User: The target is an SH3b domain-containing protein from Rhodospirillales, possibly just one domain of it, and the binder is a nanobody.

Target: MPVPVPATPAEPTPAKPVEAEKPGKLPVPRFAALRFDEVNLRVGPGPRYPIDWVYKRRDLPVEIEREFDIWRLIRAPDGARGWVGAASLTGRRTFIVTGGEATMRREANDASAAVAILEPGVIGRIRSCAAAAEWCRVQAGDYRGYLKRSQFWGTKPGEAVTP

Starting binder: QVQLVETGGGLVQPGGSLRLSCTASGFTKGYFFYTWYRQAPGKQRELVAVIWGNGGYTNYTDSVRGRFTISRDNTKNMVYLQMNSLKPEDTAVYYCNVNNNSSWGQGTQVTVSS

A model of the two together, with the target as the first chain:
Amino acid sequence: MPVPVPATPAEPTPAKPVEAEKPGKLPVPRFAALRFDEVNLRVGPGPRYPIDWVYKRRDLPVEIEREFDIWRLIRAPDGARGWVGAASLTGRRTFIVTGGEATMRREANDASAAVAILEPGVIGRIRSCAAAAEWCRVQAGDYRGYLKRSQFWGTKPGEAVTP
Amino acid sequence: QVQLVETGGGLVQPGGSLRLSCTASGFTKGYFFYTWYRQAPGKQRELVAVIWGNGGYTNYTDSVRGRFTISRDNTKNMVYLQMNSLKPEDTAVYYCNVNNNSSWGQGTQVTVSS
Repeated sequence: MPVPVPATPAEPTPAKPVEAEKPGKLPVPRFAALRFDEVNLRVGPGPRYPIDWVYKRRDLPVEIEREFDIWRLIRAPDGARGWVGAASLTGRRTFIVTGGEATMRREANDASAAVAILEPGVIGRIRSCAAAAEWCRVQAGDYRGYLKRSQFWGTKPGEAVTP
Repeated sequence: QVQLVETGGGLVQPGGSLRLSCTASGFTKGYFFYTWYRQAPGKQRELVAVIWGNGGYTNYTDSVRGRFTISRDNTKNMVYLQMNSLKPEDTAVYYCNVNNNSSWGQGTQVTVSS
């Protein structure tokens, strides 16, 4: 799930007591993930625009940079950018290991025992990150533990990710 | 800080070939995302080709598909772009990147002219 918009000052409303606070628009930019094993990235926001890039990796983390109707401009971790339909994305928070092997640890410190060694390109789920924390709680396959933000892509710097 | 050095550019006739090379230094471990971009005069830099470190994915922008091939040498931390059937519209400065890094090398000039 994407980071929820903090409690909003910029709300409306008022009128009758029935007006429950409407959900705010989700922030942009924000992370999401590819929902399907094949997702087409188009040069523009619409089905008539040519497909430029095709990803074949479910759960690849991407950053939504703009929204237009049901279309989302996303940036992939390899640098490709393009428009996808919102239905091709999920708010599920994922990560991908970049650089060298990454060590998932039992506790959020370098002295803690390794739980798993993740090869570059491994995709997993981000369970939570405290704001500004160097380590996030993550899961890859059957393994759970802590992983340094510097070893993966899938959050903004210092971003809090709530469960 | 990654240091990127592109080589292999030059002047060629239409239909010719060139092989570009990119060396990335500044880390002792490998990278996962390897890319080539190009920038023609008066245009924005555009992504040309991508290869992922596990070899499971490559892709190309439409204008070069079937003519250009991106590849890597794992043992030397190098990435290459084999460019065949070159056309005048391929004239540009070519840049590599690794892991979508914000720093860029000087690039290598490719000029295709009749």

How does the binder sit?

Model: The structures here are computer models, and the binding outcomes are predicted from them rather than measured. Numbering runs sequentially along each chain, without an antibody scheme.

In the binder's CDR1, Lys29 rests on target Gly100, Phe32 on Pro120 and Gly121, and Phe33 on Pro77, Asp78, Ile96 and Thr98. In CDR2, Trp52 lies against target Tyr55, Arg57 and Leu60 and hydrogen-bonds to Asp78, while Tyr57 bonds to the backbone of target Val54. Binder Leu47, Val50 and Asn59 gather around target Trp53. Framework Asp62 sits near the target's like-charged Asp52.

User: What would you expect from K29R, F32L, F33L and G55D together?

Model: Expect much weaker binding. No reliable placement emerges. Both CDR1 phenylalanines shrink to leucine, and losing their broad contact with the target's prolines may be the cause, though four swaps share the blame.

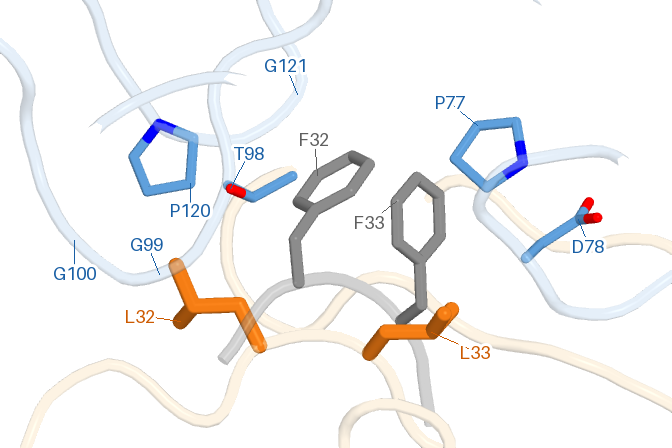
F32L and F33L near target Pro77, Asp78 and Pro120, with old side chains gray, new ones orange and target residues blue. These views use one predicted model apiece and draw its polar contacts as dashes; the discussion ignores those that don't recur across predictions.

User: Is the binder improved by K29R, G30R, N54G and G55D?

Model: It appears so, in the prediction. Binder Gly55 had no lasting contact, whereas Asp55 forms a salt bridge with target Arg57. The new arginines only graze the target around Gly99, and binder position 54 stays free. The charge pair is a plausible reason, though it isn't isolated. All four swaps carry forward in the best design so far.

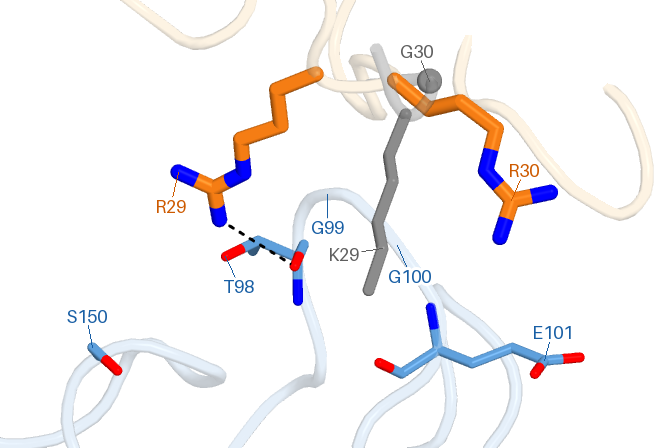
G30R and K29R near target Gly99, Gly100 and Ser150.

User: Assess whether W52Y with N99F is likely to gain or lose affinity.

Model: It is predicted to gain. The smaller Tyr52 gives up target Leu60 but keeps Arg57 and the hydrogen bond to Asp78. In CDR3, Phe99 packs against target Thr98, which asparagine only brushed. The binder shifts, moving Phe32 from target Pro120 and Gly121 to Pro77 and Ile96. Either swap could be responsible, and both are kept.

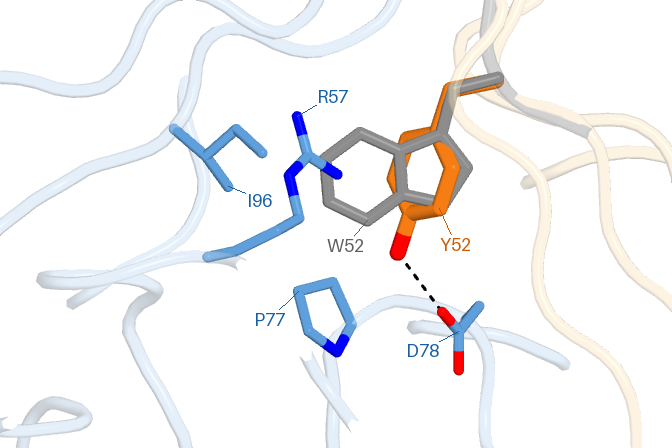
W52Y near target Arg57, Pro77 and Asp78, with the old binder laid onto the new pose.

User: What should I expect from D55Q and S102T?

Model: Expect far weaker binding than for the best design so far, with no dependable pose. Neutral glutamine cannot keep the salt bridge to target Arg57. Binder Ser102 had no stable contact, so the lost charge is the likelier cause.

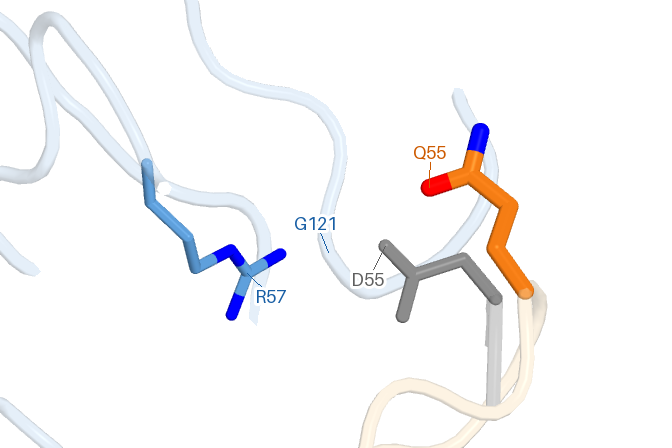
D55Q near target Arg57 and Gly121, overlaid on the earlier pose.

User: Do F32Y and V50W improve the binder?

Model: It appears not; predicted binding worsens sharply, and the placement becomes uncertain. Binder Phe32 lay against target Pro77, Ile96 and Thr98, and Val50 against Asp78. An added hydroxyl or a much bulkier tryptophan might not fit there.

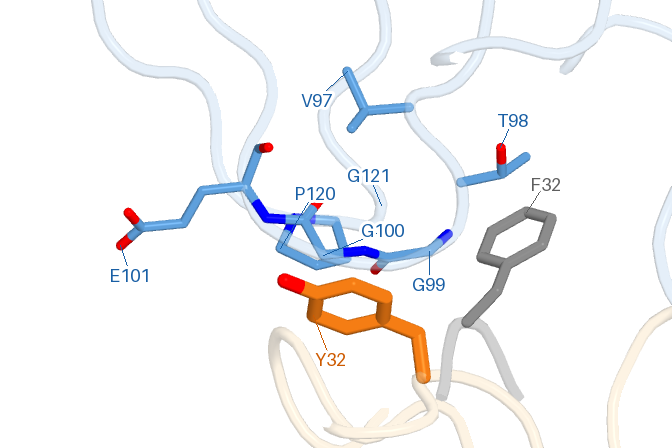
F32Y near target Thr98 and Pro120, overlaid on the earlier pose.

User: Is F33W with G54D likely to gain or lose affinity?

Model: It is predicted to lose a great deal, and finds no settled position. Tryptophan may crowd target Pro77 and Asp78, where Phe33 sat. Aspartate also adds charge where the binder's flexible Gly54 skimmed target Pro120.

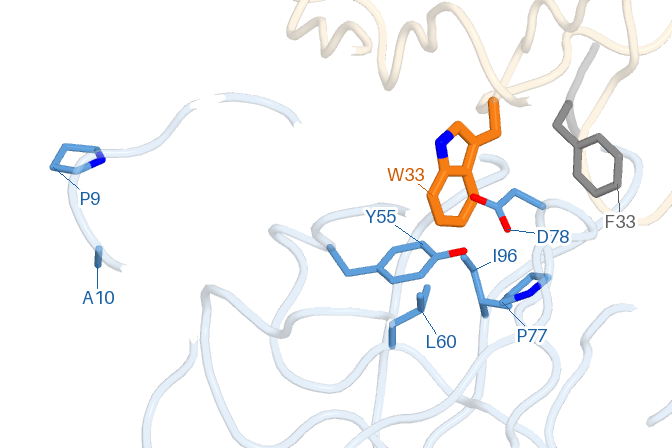
F33W near target Pro77 and Asp78.

User: What would you expect from V50R and Y52F?

Model: Expect much weaker binding, without a trustworthy pose. Phenylalanine lacks the hydroxyl that can bond to target Asp78. Arginine might in principle pair with that aspartate, but could be too long for the space binder Val50 filled.

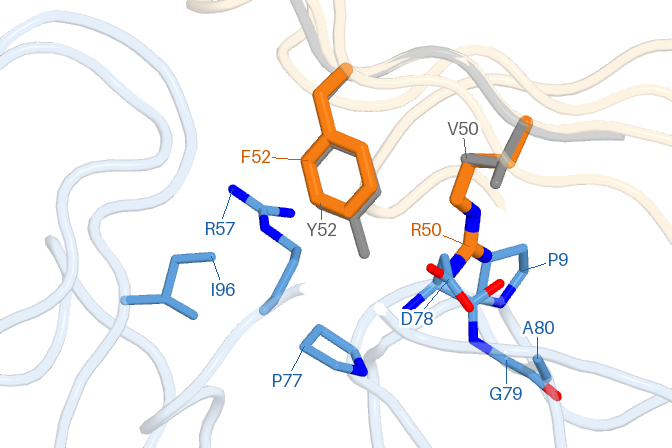
Y52F and V50R near target Arg57 and Asp78, overlaid on the earlier pose.

User: Is the binder improved by R30G, F33I, D55Q and S102T?

Model: It appears not; modelled binding is far worse. In the best design so far, binder Arg30 pairs with target Glu119 and Asp55 with Arg57, and both salt bridges vanish. Ile33 still meets target Pro77 and Asp78, and Thr102 stays free. The binder shifts, and its Thr61 and Asp62 lose their hydrogen bonds to target Asp52. The missing charge pairs may have held it in place.

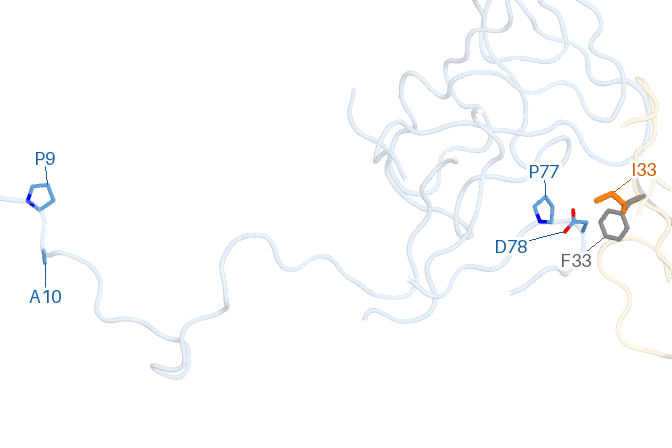
F33I near target Pro77 and Asp78.

User: Assess G54W with N101Y for a gain or loss of affinity.

Model: A large loss is predicted. Trp54 packs against target Pro120 and Gly121, where glycine hardly reached, and Tyr101 finds no partner. But the binder moves, and its Phe32 leaves target Pro77 and Thr98. The new contact seems to come at the cost of better ones.

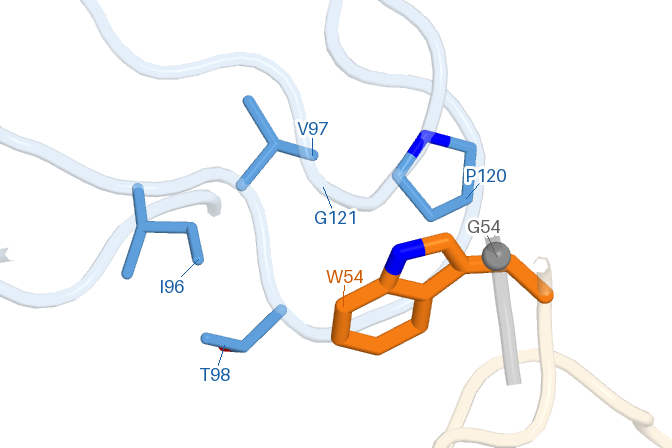
G54W near target Pro120 and Gly121.

User: What would F33Y, Y52L, V98I and F99N do?

Model: Expect far weaker binding, with no clear placement. Leucine cannot supply Tyr52's side-chain hydrogen bond to target Asp78, Asn99 removes the ring on target Thr98, and Tyr33 adds a hydroxyl near target Pro77. Binder Val98 had no regular contact. The effects can't be separated.

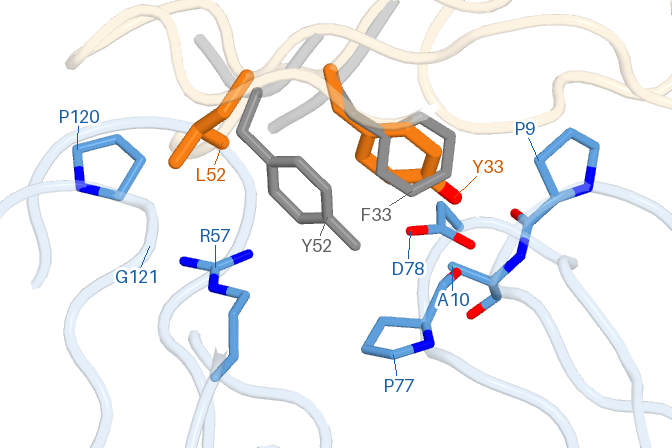
F33Y and Y52L near target Arg57, Pro77 and Asp78, overlaid on the earlier pose.

User: Do R30G, F32L, Y52W and N101Y make a better binder?

Model: It appears not; predicted binding falls steeply and the pose is unresolved. Trp52 worked in earlier designs, and binder Asn101 was away from the target. That casts more suspicion on losing Arg30's bridge to target Glu119 and Phe32's ring against target Ile96.

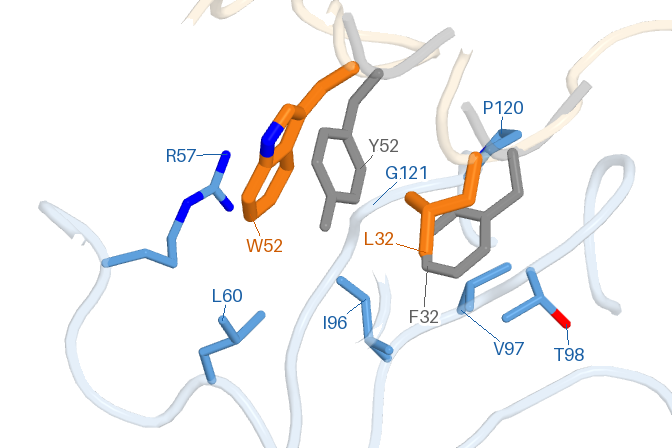
F32L and Y52W near target Arg57, Ile96 and Thr98.

User: Would F33S, G54S, F99Y and N100S gain or lose affinity?

Model: They are predicted to lose heavily, leaving no reliable pose. Small, polar Ser33 probably cannot cover target Pro77 and Asp78 as phenylalanine did. The other swaps, in CDR2 and CDR3, are milder but may contribute.

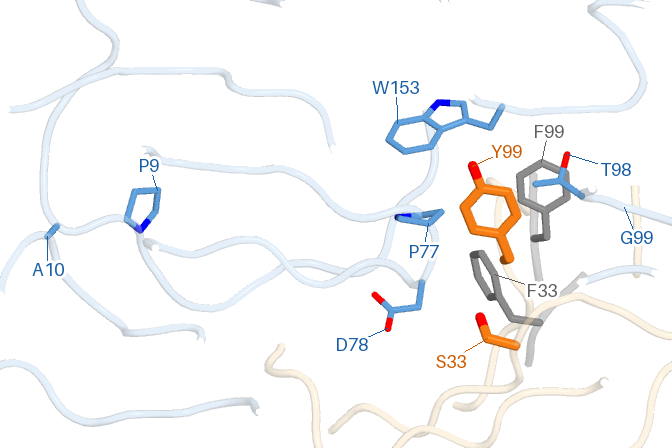
F99Y and F33S near target Pro77, Asp78 and Thr98.

User: What would you expect from F32V and Y52G?

Model: Expect much weaker binding. The binder finds no definite seat, plausibly because two rings go at once: Phe32 from target Pro77, Ile96 and Thr98, and Tyr52 from target Arg57 and Asp78, along with its hydrogen bond.

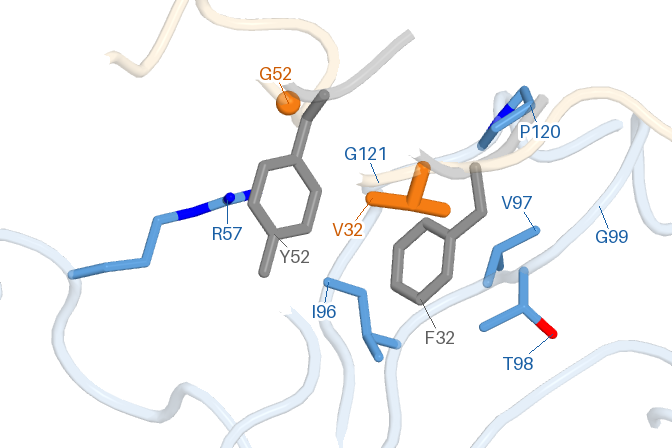
F32V and Y52G near target Arg57, Ile96 and Thr98.

User: Is the binder improved by F32Y, G54L, Y57D and N100T?

Model: It appears not; computed binding is far worse, with no firm placement. Binder Tyr57 lay against target Tyr55 and Arg57 and bonded to the backbone of Lys56, a reach that short aspartate probably lacks. The added bulk at binder positions 32 and 54 may also interfere.

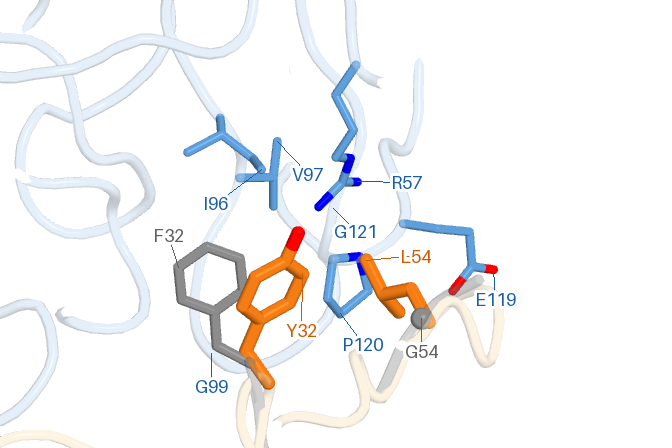
F32Y and G54L near target Ile96 and Pro120, overlaid on the earlier pose.

User: Assess whether F32Y with F99Y gains or loses affinity.

Model: A large loss is predicted, and the pose is uncertain. Each swap merely adds a hydroxyl to a ring touching target Thr98. Burying a hydroxyl without a partner is costly, which could explain why every Tyr32 candidate has fared poorly, although none has that swap alone.

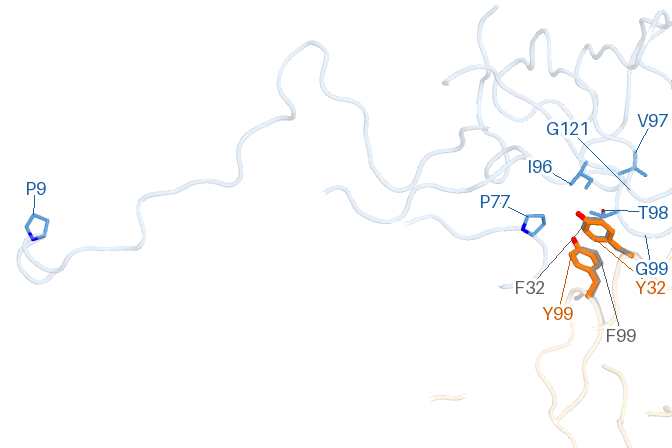
F32Y and F99Y near target Pro77, Ile96 and Thr98.

User: What should I expect from F32M and D55N?

Model: Expect far weaker binding and no stable placement. Methionine stays nonpolar but lacks Phe32's flat face against target Pro77 and Ile96. Asparagine keeps aspartate's shape but lacks the charge for target Arg57. Either loss might suffice.

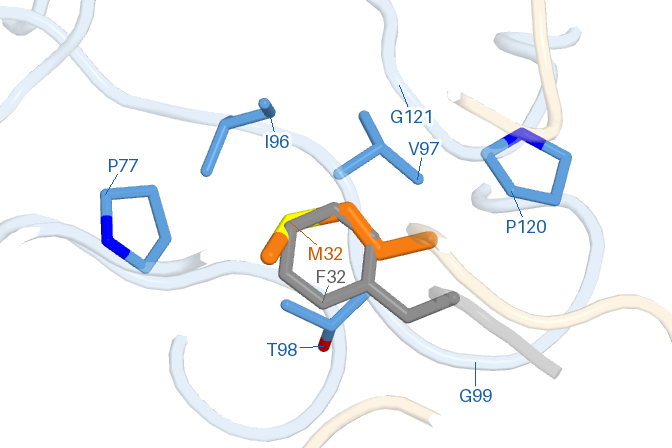
F32M near target Pro77, Ile96 and Thr98.

User: Is the binder improved by F33L and F99D?

Model: It appears so; predicted binding strengthens. Leu33 keeps target Asp78 but releases Pro77, and Asp99 only brushes target Gly99, where Phe99 packed against Thr98. Binder Phe32 also leaves Pro77. Meanwhile binder Arg29 settles onto target Gly99 and Gly100, hydrogen-bonding to the Gly99 backbone. The smaller side chains may allow this, though their own contacts don't explain the gain. Both swaps are kept, and F33L evidently need not have caused the first candidate's loss.

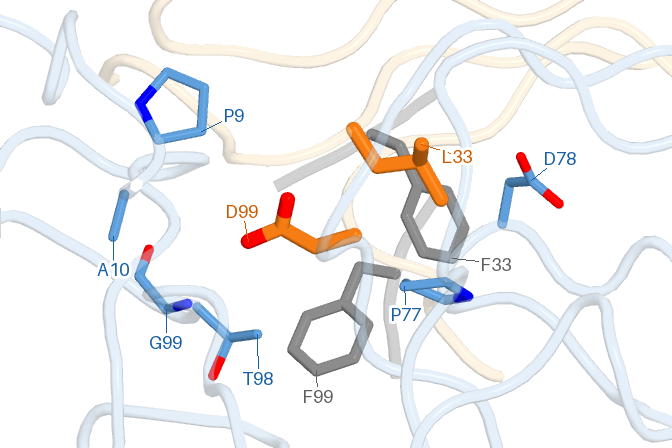
F33L and F99D near target Pro77, Asp78, Thr98 and Gly99.

User: Are Y31I and F32L likely to gain or lose affinity?

Model: They are predicted to lose a lot against the best design so far, with no convincing pose. Binder Tyr31 only grazed target Pro120, whereas Phe32 packed against Thr98 and Pro120, so losing the latter ring is the likelier cause.

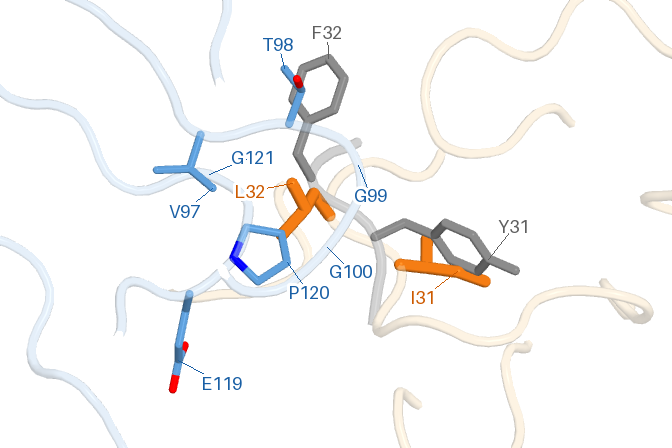
F32L and Y31I near target Thr98 and Pro120, overlaid on the earlier pose.

User: Which design comes out best overall, and what does this target want?

Model: The F33L and F99D candidate, which is predicted to bind far better than the start and has a confidently modelled interface. Relative to the start, it carries K29R, G30R, F33L, W52Y, N54G, G55D and N99D.

Final binder: QVQLVETGGGLVQPGGSLRLSCTASGFTRRYFLYTWYRQAPGKQRELVAVIYGGDGYTNYTDSVRGRFTISRDNTKNMVYLQMNSLKPEDTAVYYCNVDNNSSWGQGTQVTVSS

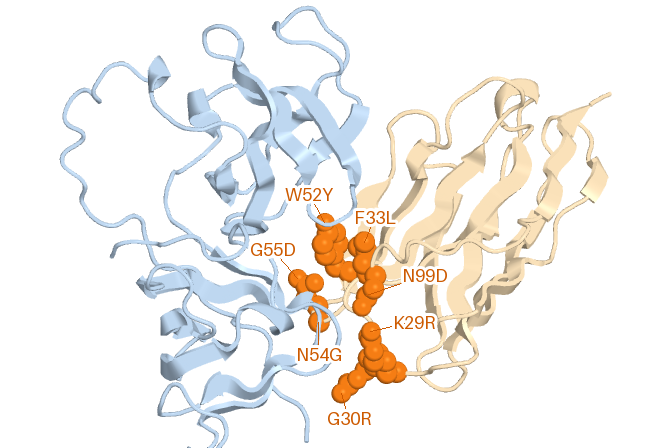
The final complex, with the target pale blue, the binder pale orange and side chains that differ from the start as orange spheres.

The predictions favor complementary charges: binder Asp55 against target Arg57, and binder Arg30 against target Glu119, with Arg29 reaching the backbone of target Gly99. They favor a hydrogen-bonding aromatic at binder position 52, here tyrosine bonded to target Asp78, and phenylalanine at 32, against target Thr98 and Pro120. Leucine at 33 and valine at 50 suit the surface at target Asp78, while Gly54 forms a backbone hydrogen bond with target Pro120. Binder Tyr57, Asn59, Leu47, Thr61 and Asp62 hold the target stretch from Asp52 to Arg57. CDR3 contributes less, chiefly Asn100's bond to the backbone of target Pro77.

The predictions argue against replacing binder Phe32, neutralizing either salt bridge, removing the hydrogen bond at 52, or adding bulk at 50 or 54. Because swaps always came in groups, each of these preferences is an inference.